User: Which part of the Mu-like prophage FluMu N-terminal domain-containing protein from Rodentibacter does this antibody cover? I have the target and the starting Fv, numbered sequentially along each chain.

Target: MDETPKPDENEAEKSNAEQVKIESNVIEPVAYSVKLRPIHPQSSYGRAGFRFTKEAETVIDVNDITPDKVILLAEDPWLELIPVCEE

Starting Fv, heavy chain and light chain: VH: EVQLVESGPALVKPTQTLTLTCSFSGFSLDDSSLGISWIRQPPGKALEWLALIHLADSEEYITYSSSLKTRLTISKDTSKSQVVLTMTNMDPVDTATYYCARFYLGSEEPPWGFDLWGRGTLVTVSS VL: QPVLTQPPSASGTPGQRVTISCSGSSSNIGRTDVSWYQQVPGTAPKLLIYGNSNRASGVPDRFSGSKSATSASLAISGLQSEDEADYYCAALDISDTLEVVFGGGTKLTVL

The predicted pose of the binder on its target:
Amino acid sequence: MDETPKPDENEAEKSNAEQVKIESNVIEPVAYSVKLRPIHPQSSYGRAGFRFTKEAETVIDVNDITPDKVILLAEDPWLELIPVCEE
Amino acid sequence: EVQLVESGPALVKPTQTLTLTCSFSGFSLDDSSLGISWIRQPPGKALEWLALIHLADSEEYITYSSSLKTRLTISKDTSKSQVVLTMTNMDPVDTATYYCARFYLGSEEPPWGFDLWGRGTLVTVSS
Amino acid sequence: QPVLTQPPSASGTPGQRVTISCSGSSSNIGRTDVSWYQQVPGTAPKLLIYGNSNRASGVPDRFSGSKSATSASLAISGLQSEDEADYYCAALDISDTLEVVFGGGTKLTVL
Repeated sequence: MDETPKPDENEAEKSNAEQVKIESNVIEPVAYSVKLRPIHPQSSYGRAGFRFTKEAETVIDVNDITPDKVILLAEDPWLELIPVCEE
Repeated sequence: EVQLVESGPALVKPTQTLTLTCSFSGFSLDDSSLGISWIRQPPGKALEWLALIHLADSEEYITYSSSLKTRLTISKDTSKSQVVLTMTNMDPVDTATYYCARFYLGSEEPPWGFDLWGRGTLVTVSS
Repeated sequence: QPVLTQPPSASGTPGQRVTISCSGSSSNIGRTDVSWYQQVPGTAPKLLIYGNSNRASGVPDRFSGSKSATSASLAISGLQSEDEADYYCAALDISDTLEVVFGGGTKLTVL
């Protein structure tokens, strides 16, 4: 019964900055779930040394990516990035 | 030599359907970053985007200007290196130079652009 | 009506710096990169700037682009007579389906 709180794959989520401001006891992400948005013309897209598709999430452990690359992914218009948090 | 050439009628009567062909050469169709758009420009007026189709056979992507989509159909025949646009129910306000342009949006970065344009073809809609 | 707003005209004398503004919205310039096109009268447009600030091949370094929030700017320094042309900004609007949106164009006159 490992219940990872996974965001809905089709919903946009608030930016990382907005998420941090919501709670005084902010839960830090353990990973990032990233998908290529269907609006992009191609079926595959690479950014920050990772590659993404429209059909499957790419889950990136927080220890496998630097903060500056997380920002690149989060600001990319073609990508949907959702923080993954566990207790 | 890399080029795009538009062809089609110079004169169309109101209510007729316009068919335009973009013939392209000199670049690889395997490049999944490439598409073809049609863009028009009425005399003395601004550019107006019409449609986009992706060129690589592995990609099935088409999008239209929302204001004109009920009148437009874009298709490709990569064996002939052609993209075809049809526009139904032509009206004198559709008089314009019609351009085809190569659309680039890479699979490794956010930037995009129309990096190659045809010379354009003037289509006059008049009785 | 064009989705992106540009001034209809701009002018300068040789050697001056001129800027052309482009205003959009959160679903286009606020999300996607701006490109700029130069159209010499009687010719097809050509790509000038892409990715907000990158010059296309063969474009002199006196052309520069920038973007802030939902607005973009094209700057031409060291203005020359051959810069007399129409200039269009463009972005991808991703509010629904992907659409290319152009500005209304700016006619640049070199006095």

Expert: It covers a strand, S44 to R47 with R51 nearby, and two flanking loops: R37 to S43, and D76 to W78. This surface mixes greasy patches (I39, P41, P77, W78), polar Q42 and S43, and positive charge from R37, R47 and R51. Everything said here about structure and binding is inferred by computation; none of it has been observed in an experiment.

In the starting model, heavy-chain L105 packs on H40, P41 and W78, while heavy-chain E108 forms a salt bridge with R51. Heavy-chain E59 and Y61 hydrogen-bond along the first loop. Light-chain L92, I94 and L98 gather around W78.

User: Evaluate how heavy-chain L105->R + light-chain R31->D affects this binder compared with the parent sequence.

Expert: It probably underperforms the parent sequence by a wide margin, so the parent stays. L105 sits in CDR-H3, packed on H40, P41 and W78, with a backbone hydrogen bond to Q42. R31, in CDR-L1, hydrogen-bonds to the backbone of P77 but lies near the like charge of R37. The model places neither new side chain with confidence. A likely factor is that arginine puts charge where the target offers a largely greasy pocket.

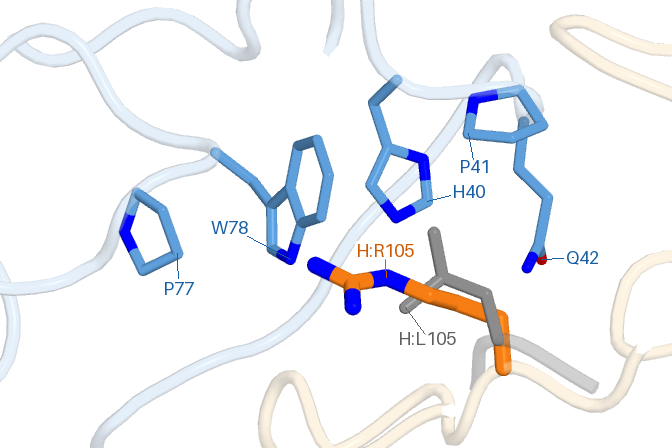
Heavy-chain L105->R, laid onto the earlier design's pose, with the old side chain gray, the new one orange and target residues H40, P41, Q42, P77 and W78 blue. Dashes in these pictures mark polar contacts in a single prediction; a bond that most other predictions lack is treated as absent in the text.

User: Does heavy-chain L105->F + S107->R reduce binding to the target?

Expert: Yes, it is predicted to reduce it, and the parent sequence is kept. Both residues are in CDR-H3. F105 still packs on H40, P41 and W78 but loses the backbone bond to Q42. R107 keeps the backbone-to-backbone bond with G46, yet now sits near R51. Heavy-chain P110 also loses its packing on R47 and P77. Repulsion between two positive charges may contribute, though the two swaps can't be separated.

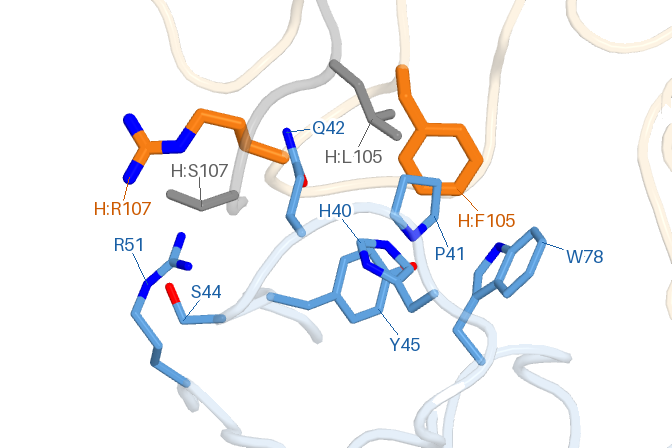
Heavy-chain L105->F + S107->R, with target residues H40, P41, Q42, S44, Y45, R51 and W78.

User: True or false: relative to the parent sequence, heavy-chain S32->L + G106->F + P110->Y would favor binding to the target.

Expert: False; it is predicted to disfavor binding strongly, and the parent is unchanged. In CDR-H1, S32 makes a backbone hydrogen bond to Q42. In CDR-H3, G106 lightly touches H40, Q42 and Y45, and P110 packs on R47 and P77. None of the replacements is placed confidently, so the contacts can't explain the drop. All three are bulkier than what they replace, and crowding is one possibility.

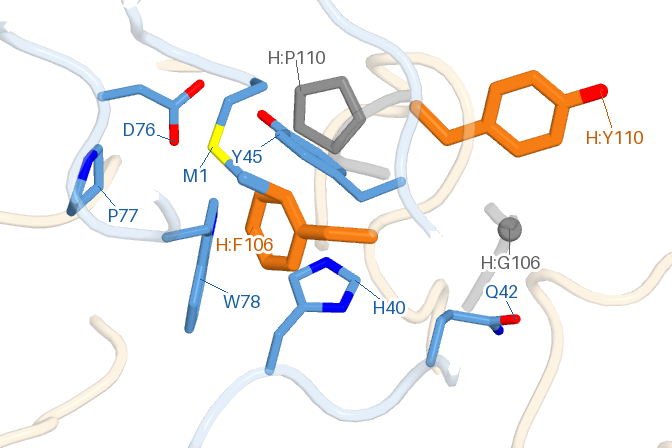
Heavy-chain P110->Y and G106->F, with target residues M1, H40, Q42, Y45, D76, P77 and W78.

User: For my report I need a short answer, if you would be so kind: what is the expected effect of heavy-chain A56->S + E109->S + G113->A on binding?

Expert: Expected to enhance binding, so this variant becomes the parent sequence. In CDR-H3, residue 109 keeps its backbone hydrogen bond to Y45, which doesn't depend on the glutamate side chain. Residues 56, in CDR-H2, and 113, in CDR-H3, have no steady target contact before or after. Elsewhere, G106 gains a backbone bond to H40, while light-chain L98 stops packing on P41. These small changes don't show which swap helps.

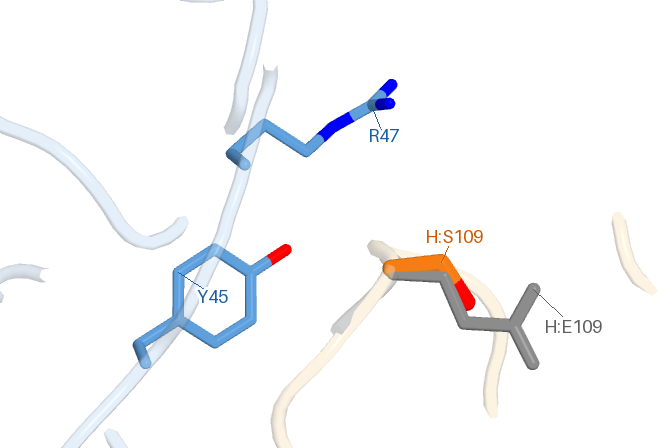
Heavy-chain E109->S, with target residues Y45 and R47.

User: Evaluate how heavy-chain S33->L + E59->A + L105->I affects this binder compared with the parent sequence.

Expert: It probably underperforms the parent sequence, which stays in place. I105 still packs on H40, P41 and W78 but loses the backbone bond to Q42. In CDR-H2, E59 gives up its hydrogen bond to S43, which alanine's side chain cannot make; neighboring D57 picks one up instead. L33, in CDR-H1, only grazes Q42, as S33 did, while S32 loses its side-chain bond to Q42. Light-chain T32 and L98 gain packing on W78 and P41. On balance, lost polar contacts may outweigh the gains.

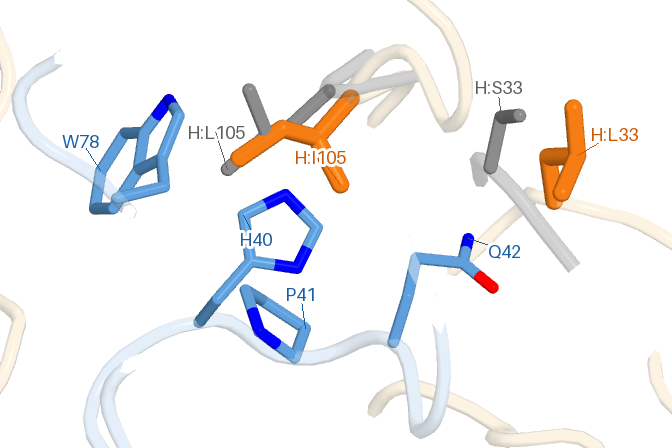
Heavy-chain L105->I and S33->L, with target residues H40, P41, Q42 and W78.

User: Does heavy-chain E108->D + light-chain D96->N reduce binding to the target?

Expert: No, binding is predicted to hold about level, and the parent sequence is retained. E108, in CDR-H3, makes a salt bridge with R51. D108 loses it and only brushes Y45, G46 and R47, perhaps because its side chain is shorter. At light-chain position 96, in CDR-L3, both residues lightly touch I39. The model apparently tolerates losing this salt bridge.

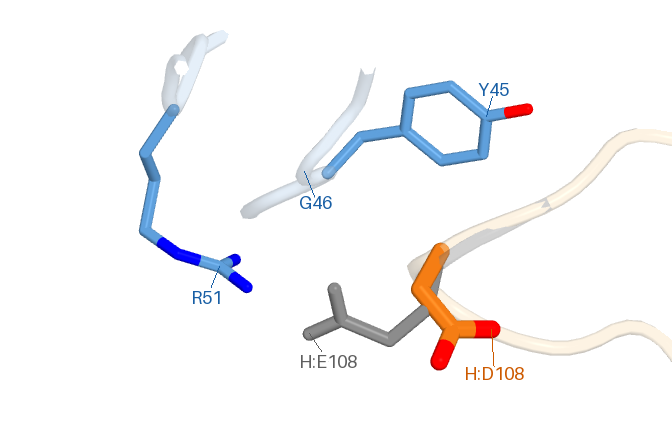
Heavy-chain E108->D, with target residues Y45, G46 and R51.

User: True or false: relative to the parent sequence, heavy-chain Y61->L + L105->Y + light-chain L98->S would favor binding to the target.

Expert: False; it is predicted to disfavor binding by a large margin, and the parent remains. Y61, in CDR-H2, packs on I39 and P41 and hydrogen-bonds to the backbone of I39. L105 packs on H40, P41 and W78, and light-chain L98, in CDR-L3, packs on I39 and W78. No replacement gets a trustworthy position. Chemically, leucine can't supply tyrosine's side-chain hydrogen bond, and serine offers little greasy surface, but the share of each swap is unknown.

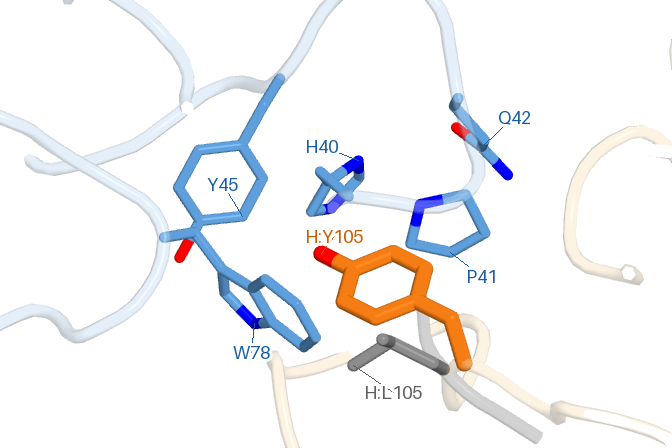
Heavy-chain L105->Y, with target residues H40, P41, Q42, Y45 and W78.

User: In short, for my report: what is the expected effect of heavy-chain S32->Y + G106->N + E108->L on binding?

Expert: Expected to diminish binding greatly, so the parent sequence carries on. Y32 keeps the backbone bond to Q42 but loses the side-chain one. N106 loses the backbone bond to H40 and merely grazes Y45. L108 trades the salt bridge with R51 for packing on G46. P110 also drops a backbone bond to W78, though light-chain L98 regains P41. The damage probably isn't from the missing salt bridge alone, since E108->D lost it in a variant that held level.

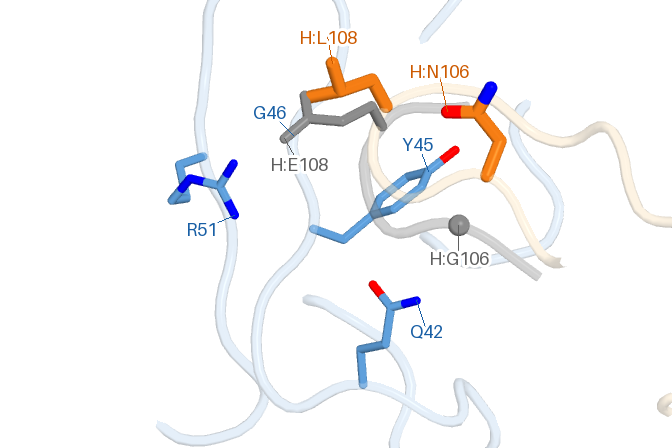
Heavy-chain E108->L and G106->N, with target residues Q42, Y45, G46 and R51.

User: Evaluate how heavy-chain S33->T + H54->M + S107->D affects this binder compared with the parent sequence.

Expert: It probably outperforms the parent sequence and takes its place. D107 keeps the backbone pairing with G46 and adds a salt bridge with R51. In CDR-H2, M54 packs on P41 as H54 did, while T33 loses a faint touch on Q42. L55 gains a backbone bond to Q42, and S56 a side-chain bond to the backbone of P41. Against that, L105 loses its backbone bond to Q42, Y61 its packing on I39, and S32 trades a side-chain bond to Q42 for packing on it. Opposite charges at 107 and R51 plausibly help, but no variant tests that swap alone.

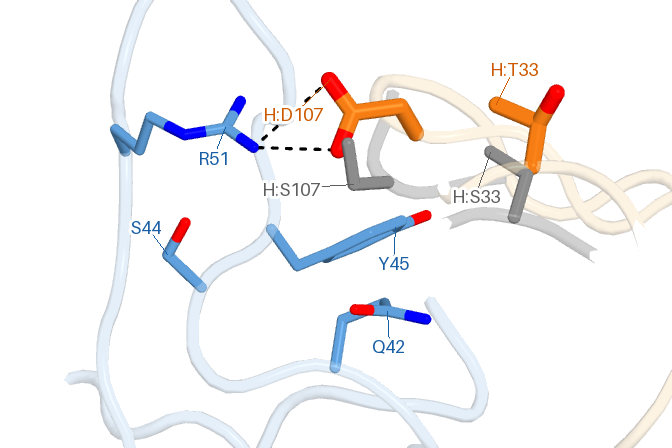
Heavy-chain S107->D and S33->T, with target residues Q42, S44, Y45 and R51.

User: Does heavy-chain Y61->V + P110->I reduce binding to the target?

Expert: Yes, it is predicted to reduce it, and the parent sequence stays. V61 still packs on P41 but loses the hydrogen bond to the backbone of I39, which valine's side chain cannot form. I110 loses proline's packing on R47 and P77 and finds no steady contact. S56 shifts its hydrogen bond from the backbone of P41 to that of S43. Either swap could be responsible.

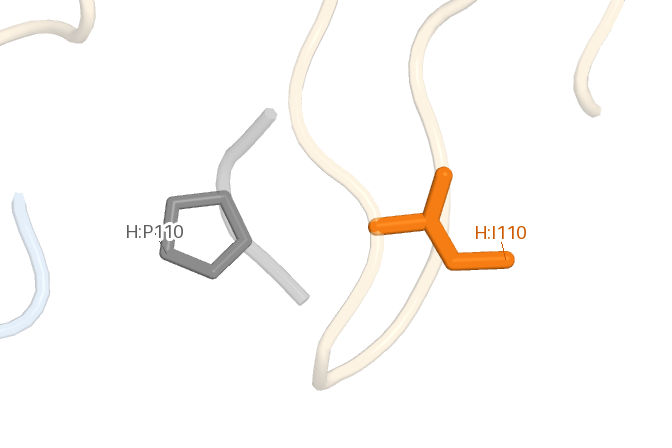
Heavy-chain P110->I, with the old binder laid onto the new pose; no target residue is close enough to be drawn.

User: True or false: relative to the parent sequence, heavy-chain S109->N + P110->R + light-chain T32->S would favor binding to the target.

Expert: False; it is predicted to disfavor binding, and the parent is kept. R110 still packs on R47 and P77, and adds packing and a salt bridge with D76, but its charge sits near the like charge of R47. N109 loses the backbone bond to Y45. S32, in CDR-L1, loses a light touch on P77, while light-chain I94 gains packing there and a backbone bond to R37. Repulsion from R47 may offset the new salt bridge.

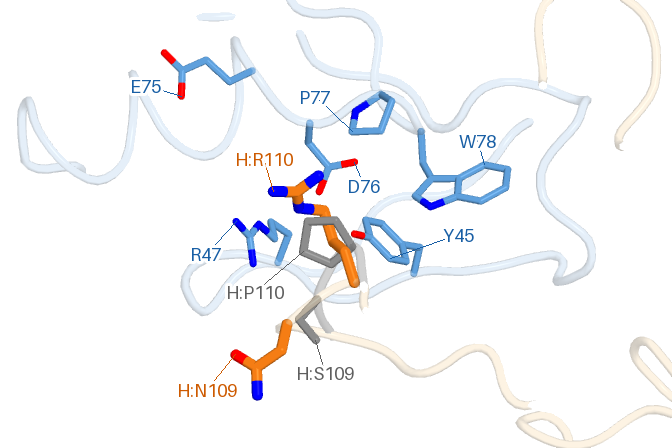
Heavy-chain P110->R and S109->N, with target residues Y45, R47, E75, D76, P77 and W78.

User: What is the expected effect of heavy-chain S32->P + P111->E on binding? A short answer will do for the report.

Expert: Expected to enhance binding, and this variant is the new parent sequence. P32 keeps both the backbone hydrogen bond to Q42 and the packing on it. Residue 111, in CDR-H3, has no steady target contact either way. Elsewhere, S56 gains a hydrogen bond to Q42, and light-chain I94 packs on P77. The contacts of the swapped residues themselves don't explain the gain.

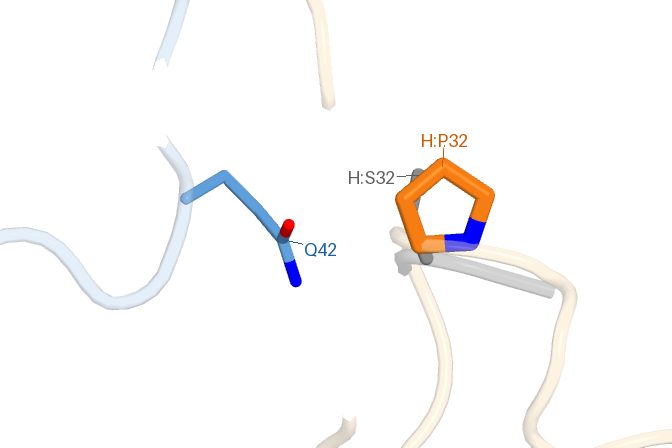
Heavy-chain S32->P, with target residue Q42.

User: Evaluate how heavy-chain P32->N + E108->T affects this binder compared with the parent sequence.

Expert: It probably matches the parent sequence, which is retained. N32 keeps the backbone bond to Q42 and the packing on it. In this parent, E108 packs on G46, and T108 does the same. Light-chain R31 loses its bond to the backbone of P77, with no clear predicted cost. The preserved contacts at both swapped positions fit the level result.

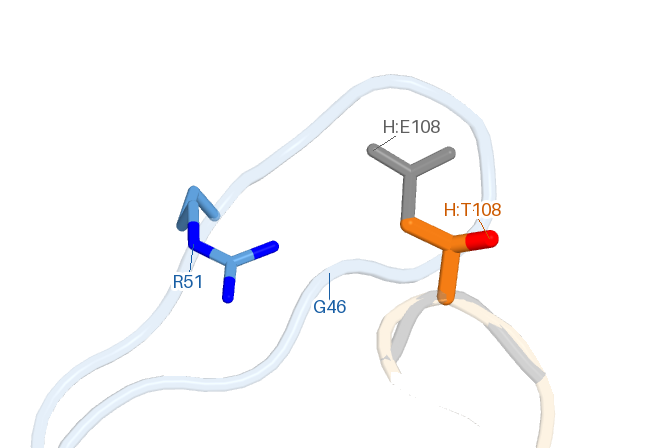
Heavy-chain E108->T, with target residues G46 and R51.

User: Does heavy-chain L105->F + D107->G reduce binding to the target?

Expert: Yes, it is predicted to reduce it sharply, and the parent sequence stands. F105 actually gains contact, packing on Q42 as well as H40, P41 and W78, with a backbone bond to Q42. G107, however, loses both the pairing with G46 and the salt bridge with R51, leaving a faint touch on Y45. Y61 and E108 gain packing, but P32, L55 and S56 lose contacts with Q42. Glycine has no charged side chain to answer R51, a plausible part of the loss.

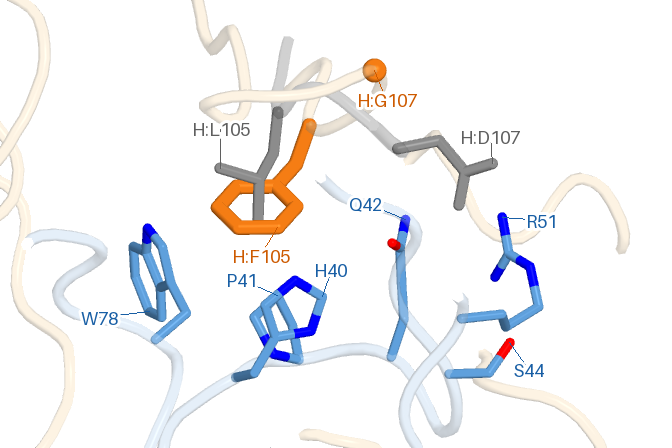
Heavy-chain L105->F + D107->G, with target residues H40, P41, Q42, S44, R51 and W78.

User: True or false: relative to the parent sequence, heavy-chain L55->Y + light-chain D96->N would favor binding to the target.

Expert: False; binding is predicted to be about unaffected, so the parent is not replaced. Residue 55, in CDR-H2, meets Q42 through its backbone, and Y55 keeps that bond. N96 lightly touches I39, as D96 did. S56 loses its hydrogen bond to the backbone of P41. A contact made by the backbone probably leaves some freedom in the side chain.

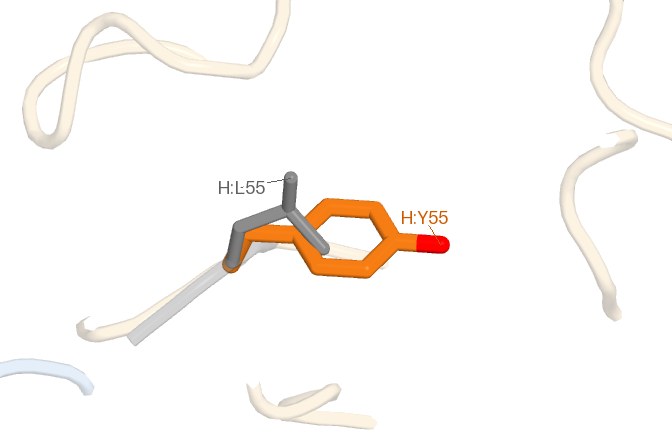
Heavy-chain L55->Y; no target residue is close enough to be drawn.

User: And the short answer for heavy-chain S56->V + L105->F: what is the expected effect on binding?

Expert: Expected to diminish binding greatly; the parent sequence is unchanged. V56 still packs on Q42 but loses hydrogen bonds to Q42 and to the backbone of P41, which its side chain cannot make. F105 keeps the packing on H40, P41 and W78. Light-chain I94 loses P77. The missing polar contacts are a reasonable suspect, though F105 may share the blame.

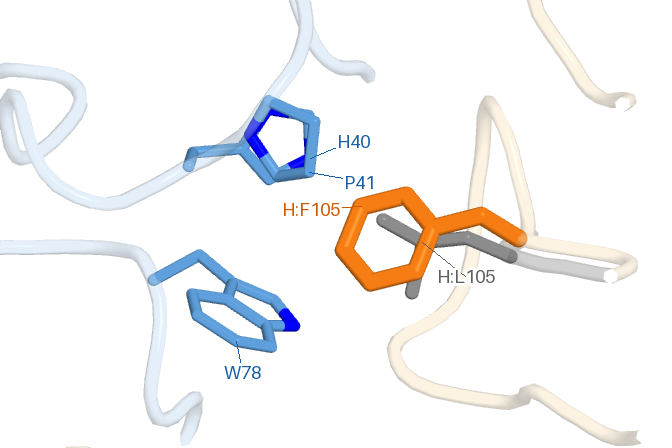
Heavy-chain L105->F, with target residues H40, P41 and W78.

User: So which sequence is the overall best?

Expert: The variant with heavy-chain S32->P + P111->E, which also carries the swaps at 33, 54, 56, 107, 109 and 113. It is predicted to bind far better than the starting Fv. Its light chain is the original one.

Final Fv, heavy chain and light chain: VH: EVQLVESGPALVKPTQTLTLTCSFSGFSLDDPTLGISWIRQPPGKALEWLALIMLSDSEEYITYSSSLKTRLTISKDTSKSQVVLTMTNMDPVDTATYYCARFYLGDESPEWAFDLWGRGTLVTVSS VL: QPVLTQPPSASGTPGQRVTISCSGSSSNIGRTDVSWYQQVPGTAPKLLIYGNSNRASGVPDRFSGSKSATSASLAISGLQSEDEADYYCAALDISDTLEVVFGGGTKLTVL

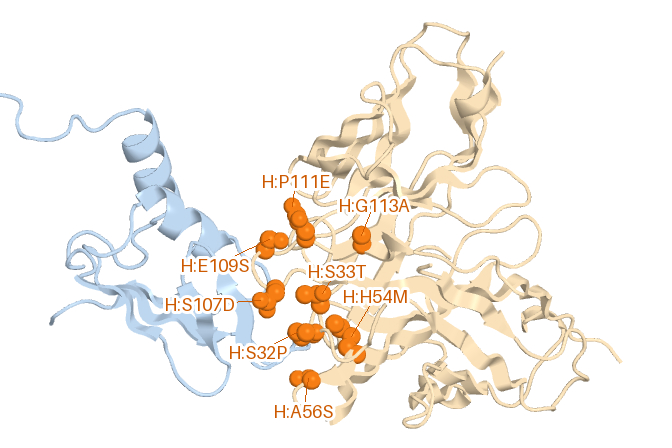
The whole final complex, target pale blue and binder pale orange, with the side chains that differ from the start as orange spheres.

User: What does this target want from a binder?

Expert: The predictions favor a greasy center with polar and acidic contacts around it. At heavy-chain 105, leucine suits H40, P41 and W78: every variant with arginine, phenylalanine, isoleucine or tyrosine there fell, though always alongside other swaps. Light-chain L92, I94 and L98 extend that greasy surface.

At heavy-chain 107, the predictions favor an acid facing R51; arginine and glycine appear only in losing variants. Position 108 looks more forgiving, since aspartate and threonine came in variants that held level.

Along the first loop, side chains that hydrogen-bond look useful: S56 toward P41 and Q42, and Y61 toward I39. Valine at either position, or leucine at 61, came with losses. At 32, proline and asparagine both keep contact with Q42, while leucine and tyrosine came in variants that fell far.

Proline at 110 is worth keeping, as tyrosine, isoleucine and arginine all came with losses. The main things to avoid are charge in the pocket at 105, added positive charge near R47 and R51, and greasy replacements for hydrogen-bonding side chains. Because nearly every swap was modelled in company, these remain preferences to test one at a time.